The target is a DUF11 domain-containing protein from Thiothrix, or possibly one domain of it: MLKTSYACLGLCFISYQALAQPQVELNLTQLLDPDCQGNLLVEATHIEPGQCIRYQVSVTNKGTSVAQTVVLKLPIPTHTVLQPGLASQSLTPVRGSQPNQQLQTQLDRLEAHESLSLHYTVQVM

The starting binder is a nanobody: QVQLQESGGGLVQAGGSLRLSCATSTHIFDFFAMAWFRQAPGKEREFVAVLIIYDGSTDYANSVKNRFTISRDNAKNTVYLQMNSLKPEDTAVYYCAAVSRIRDGRDPEDYTNWGQGTQVTVSS

The site comprises the target's strand residues Leu31, Arg54, Gln56, Ser58, Leu107, His113 to Ser117 and His119, plus its loop residues Gly38 to Leu41 and Arg109 to Ala112. Numbering is sequential along each chain, not by an antibody scheme. All structures and binding effects here are predicted by computation, not measured in a laboratory.

## Design 1

In the binder, Asp30 of CDR1 forms a salt bridge with target Arg54, bonds through backbone to Ser117 and packs against His119. Binder Tyr54, in CDR2, rests on target Ser58. How does D30N+Y54T affect the predicted thermodynamic favourability of binding?

It goes up, making this the current lead. Asn30 hydrogen-bonds to target Arg54 and keeps His119, Thr54 grazes target Ser117, and binder Phe29 gains target Leu41. A neutral partner seems sufficient for the arginine, though neither replacement can be credited alone.

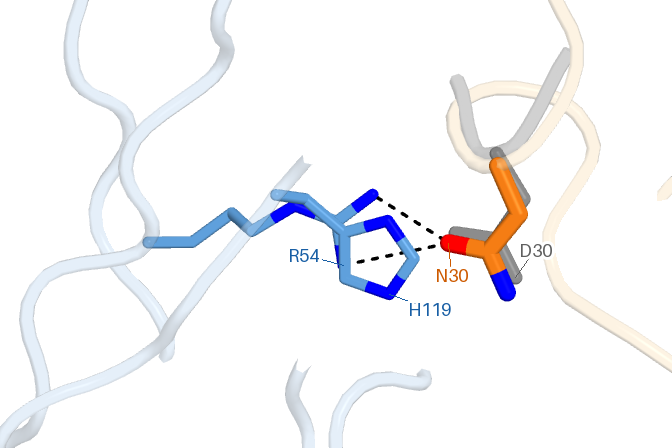
D30N beside target Arg54 and His119, with the old side chain gray, the new one orange and target residues blue. Here and below, any dashes link polar atoms that lie close in one sampled model; the text goes by what most predictions agree on, which may be fewer bonds.

## Design 2

Binder Phe32, in CDR1, covers target Ser115 to Ser117. Binder Arg101, in CDR3, pairs with target Glu114, packs against Leu116 and bonds to Arg109's backbone. Is F32Y+R101H a predicted upgrade?

No, a large downgrade, with no reliable pose. Histidine is shorter than arginine and mostly uncharged, so it may forfeit the salt bridge, but tyrosine could share the blame.

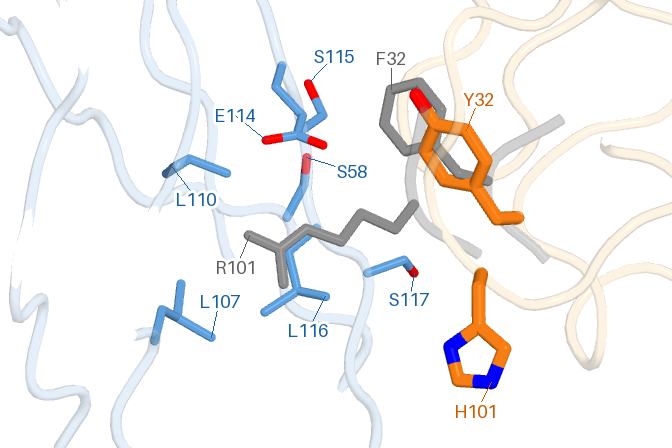
F32Y+R101H with target Leu107, Leu110 and Glu114 to Ser117.

## Design 3

Binder Phe32 lies along target Ser115 to Ser117, while Ser100 of CDR3 bonds backbone to backbone with target Ser117. What does F32Y+S100R do to predicted affinity?

It reduces it. Tyr32 keeps the packing and adds a hydrogen bond to target Ser115, and Arg100 retains the backbone bond. These contacts do not explain the decline.

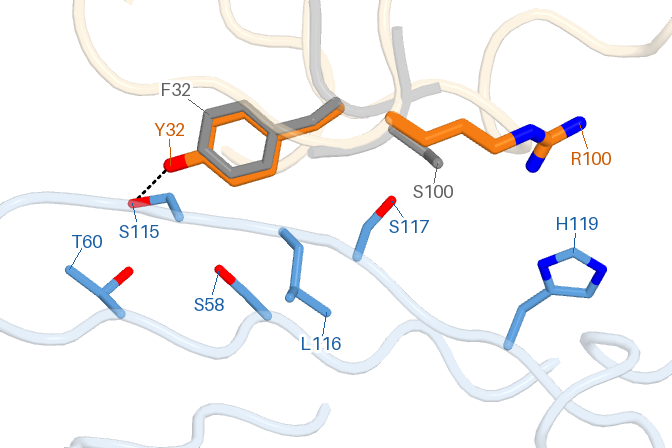
F32Y+S100R with target Ser58, Ser115 to Ser117 and His119.

## Design 4

In CDR1, binder Phe29 touches target Leu31 and Leu41 and makes backbone hydrogen bonds with Arg54 and Gln56. How does the computed favourability of binding respond to F29L?

It rises, and this design takes the lead. Leu29 gives up target Leu31 but keeps Leu41 and the backbone bonds. A large ring appears unnecessary here, although the reason for the gain is unclear.

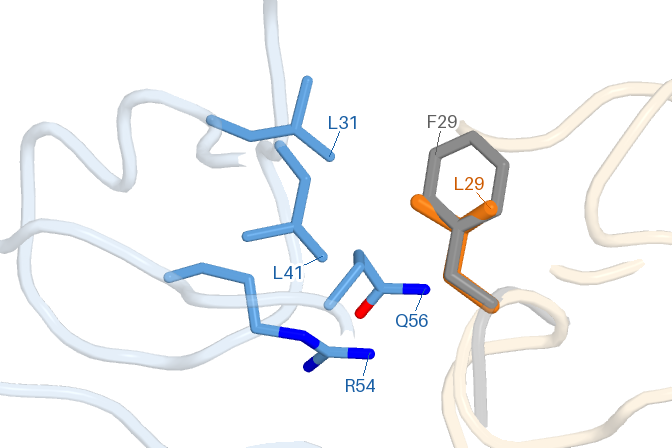
F29L among target Leu31, Leu41, Arg54 and Gln56.

## Design 5

Binder Phe31, in CDR1, only brushes target Ser117, the backbone partner of binder Ser100. Does the modelling make F31L+S100L an upgrade?

No, a steep downgrade, with no dependable placement on the target. Neither old side chain offers much direct contact, so the replacements may disturb the binder's loop shapes instead.

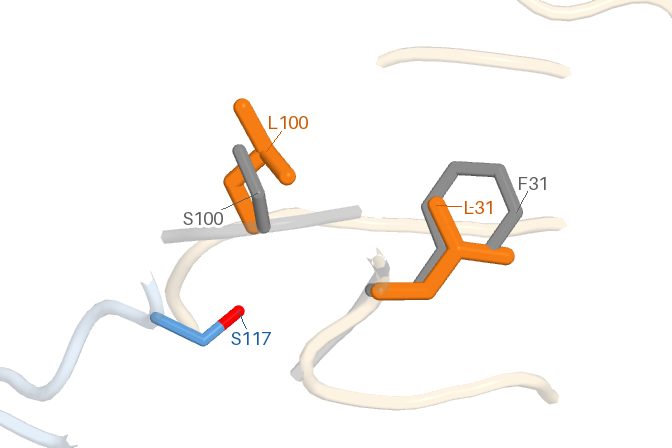
F31L+S100L laid onto the current lead's pose, near target Ser117.

## Design 6

Binder Asn30 hydrogen-bonds to target Arg54 and His119. In CDR3, binder Arg103 lies against target Glu111 and bonds to Ala112's backbone. What is N30D+R103Y expected to do to affinity?

Reduce it sharply, leaving no trustworthy pose. The starting design docks with Asp30, so suspicion falls more on Tyr103, which removes a positive charge beside a target glutamate.

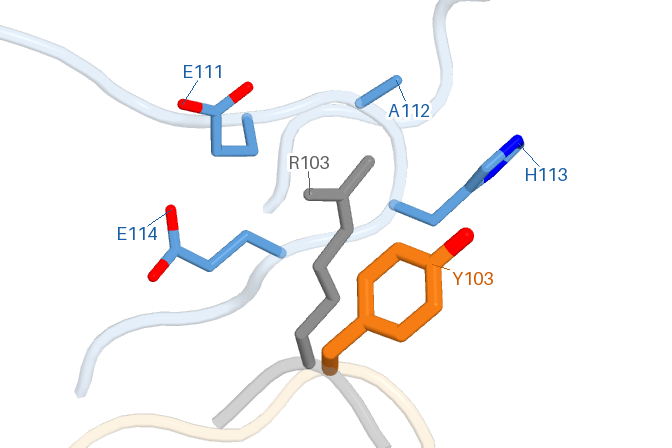
R103Y beside target Glu111 to Glu114.

## Design 7

In CDR3, binder Ile102 pairs its backbone with target Ser115, next to binder Arg103's contacts with target Glu111 and Ala112. Which way does I102T+R103G move the predicted favourability of binding?

Far down, and no convincing pose emerges. Glycine removes the charged side chain and adds flexibility, which might loosen the neighbouring backbone pairing. Threonine's share cannot be separated.

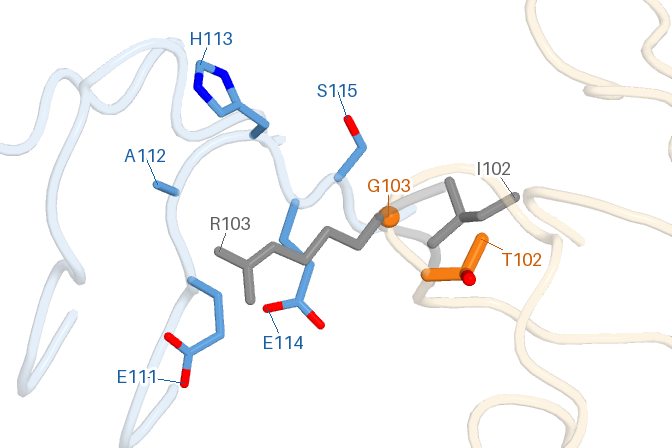
I102T+R103G with target Glu111 to Ser115.

## Design 8

Binder Ser100 meets target Ser117 through its backbone, while Gly105, further along CDR3, has no lasting target contact. Is S100A+G105P an upgrade in the predictions?

Yes, and it becomes the current lead. Ala100 keeps the backbone bond and Pro105 makes no steady contact, while binder Phe32 loses its backbone bond to target Ser117. Contacts do not account for the gain; proline may stiffen the loop, but its effect is not isolated.

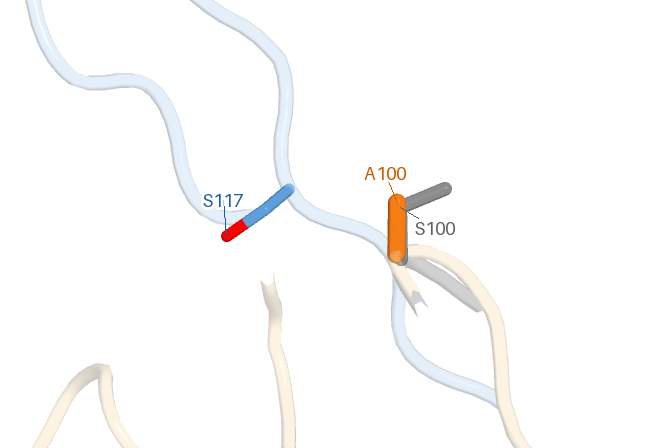
S100A beside target Ser117.

## Design 9

Binder Asn30 bonds to target Arg54 and leans on His119, and binder Phe32 now covers target Ser115 and Ser117. What happens to computed affinity with N30W+F32Q?

It drops greatly, and the binder cannot be placed with confidence. Tryptophan may crowd a polar spot, glutamine may be a poor substitute for a flat ring, or both.

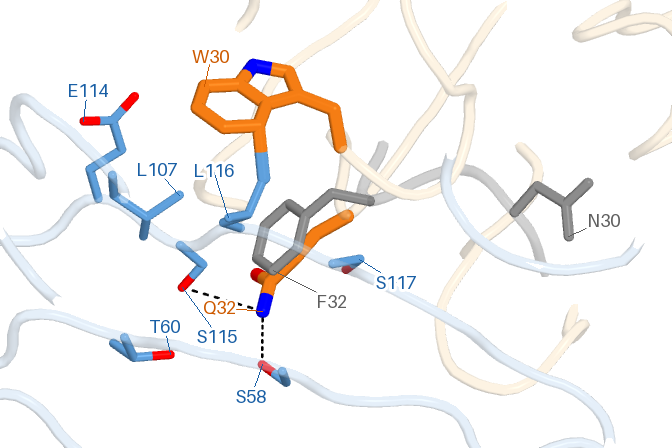
N30W+F32Q, with target Ser58, Thr60, Leu107 and Glu114 to Ser117 drawn.

## Design 10

Binder Phe32 rests on target Ser115 and Ser117, while binder Arg103 touches target Glu111 and Glu114 and bonds to Ala112's backbone. How is the modelled favourability of binding affected by F32L+R103W?

It falls a long way. Leu32 still touches both serines, and Trp103 keeps the Ala112 bond but loses both glutamates. Removing positive charge from this acidic patch is a plausible cause, though Arg103 is never replaced alone.

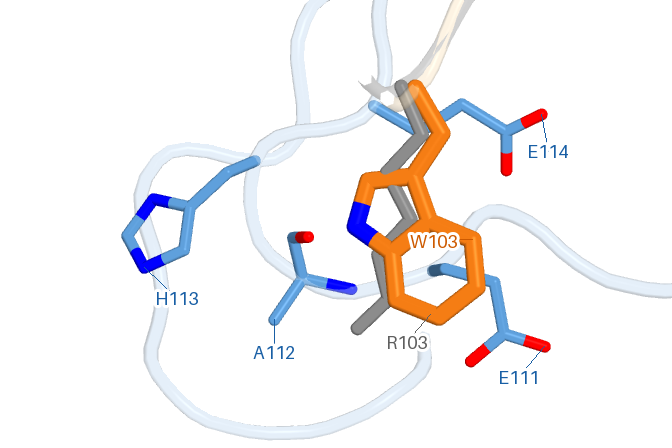
R103W against target Glu111 to Glu114.

## Design 11

The ring of binder Phe32 sits over target Ser115 and Ser117. Is F32G alone a predicted upgrade?

No, a downgrade. Gly32 scarcely reaches target Ser117 and loses Ser115. With no side chain to cover the strand, the binder probably gives up useful packing.

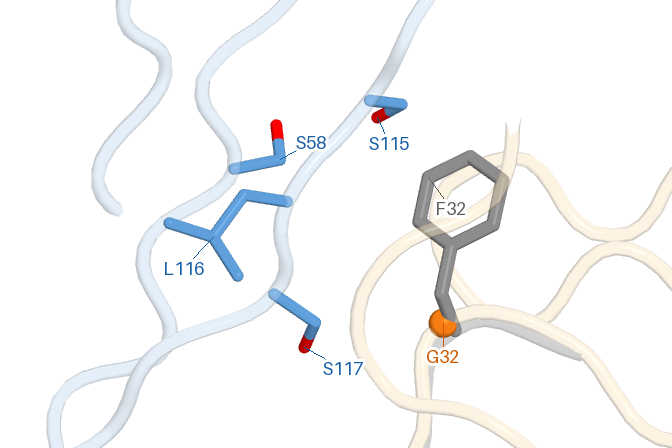
F32G with target Ser58 and Ser115 to Ser117.

## Design 12

Binder Phe31 has only glancing contact with target Ser117. What does F31L by itself do to expected affinity?

It lowers it. Leu31 of the binder grazes the same serine, so target contacts offer no explanation. The ring may support CDR1 from within, which could also account for part of design 5's loss.

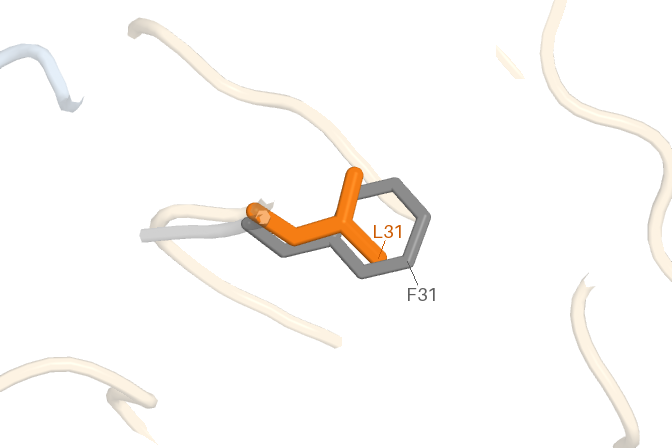
F31L, with no target residue close enough to be drawn.

## Design 13

In CDR1, binder His27 touches target Asn39 and Leu41. Binder Leu29 also touches Leu41 and makes backbone bonds with target Arg54 and Gln56. How does H27V+L29H affect the predicted favourability of binding?

It goes up, giving a new lead. Val27 keeps both contacts, while His29 keeps its predecessor's and adds target Leu31. Valine may suit the greasy Leu41 better. Reaching Leu31 is unlikely to be the whole explanation, since Phe29 also does so and trails leucine.

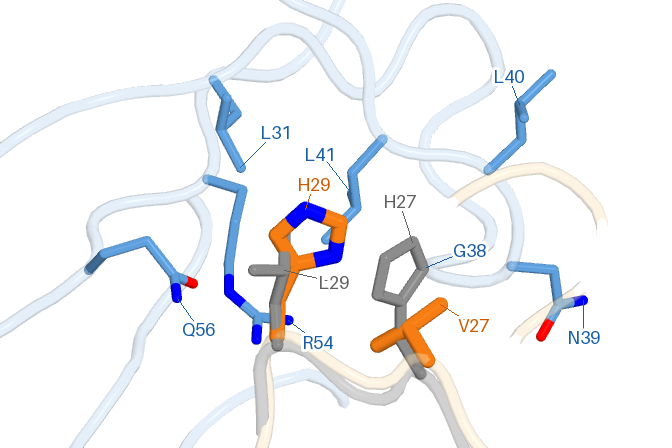
H27V+L29H with target Leu31, Gly38 to Leu41, Arg54 and Gln56.

## Design 14

Binder Arg101 forms a salt bridge with target Glu114, lies against Leu116 and bonds to Arg109's backbone. Is R101S computed to be an upgrade?

No, a major downgrade. Ser101 hydrogen-bonds to target Glu114 and still touches Leu116, as binder Phe32 now does too, but the salt bridge and Arg109 bond vanish. Arginine's charge and reach both seem to matter, consistent with design 2.

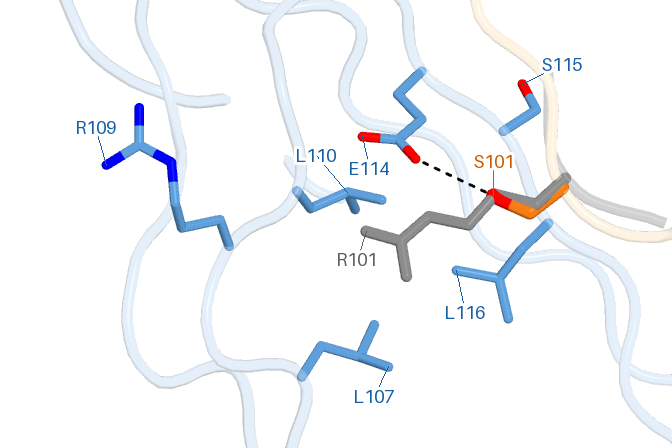
R101S with target Arg109, Leu110 and Glu114 to Leu116.

## Design 15

Binder Ala100 bonds backbone to backbone with target Ser117. What does A100K do to predicted affinity?

It leaves it about the same, and the current lead stays. Lys100 keeps the bond, and binder Phe32 regains target Leu116 and its backbone bond to Ser117. Position 100 seems to engage the target through its main chain, though the designs carrying leucine or arginine there caution against assuming that anything fits.

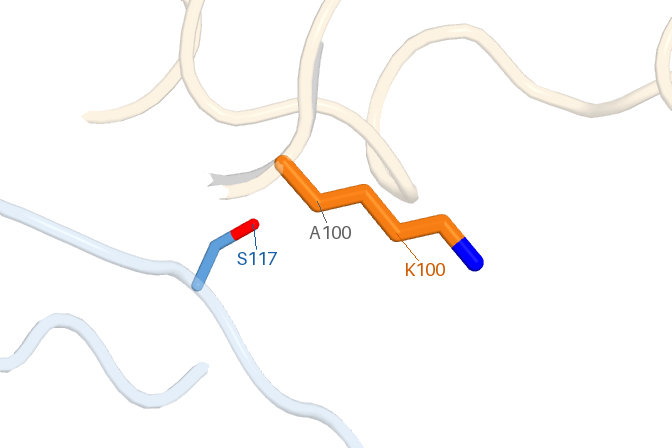
A100K beside target Ser117.

## What this target wants

The best design overall is design 13, predicted to bind far better than the start and carrying H27V+F29H+D30N+Y54T+S100A+G105P: QVQLQESGGGLVQAGGSLRLSCATSTVIHNFFAMAWFRQAPGKEREFVAVLIITDGSTDYANSVKNRFTISRDNAKNTVYLQMNSLKPEDTAVYYCAAVARIRDPRDPEDYTNWGQGTQVTVSS

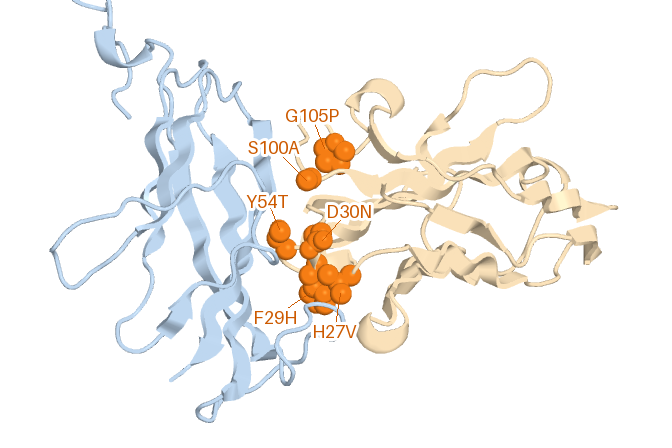
The whole final complex, with the target pale blue, the binder pale orange and side chains that differ from the start as orange spheres.

The predictions favour a CDR3 that pairs with the target's strand, joining the backbones of binder positions 100 and 102 to target Ser117 and Ser115. Alanine or lysine serves at 100, and the best design keeps Ile102 and adds Pro105. Long, positive side chains suit the acidic patch: binder Arg101 for target Glu114 and, less directly shown, binder Arg103 beside target Glu111 and Glu114.

In CDR1, they favour Phe32 over the target's serines, Phe31 despite its faint contact, and a compact polar residue such as Asn30 facing target Arg54 and His119. Binder Val27 and His29 work as a pair around target Leu41, with the backbone at 29 holding target Arg54 and Gln56. In CDR2, a small threonine at 54 suffices against target Ser58.

On these predictions, avoid replacing either CDR3 arginine with an uncharged residue, shrinking Phe31 or Phe32, or trusting a replacement just because it adds a contact.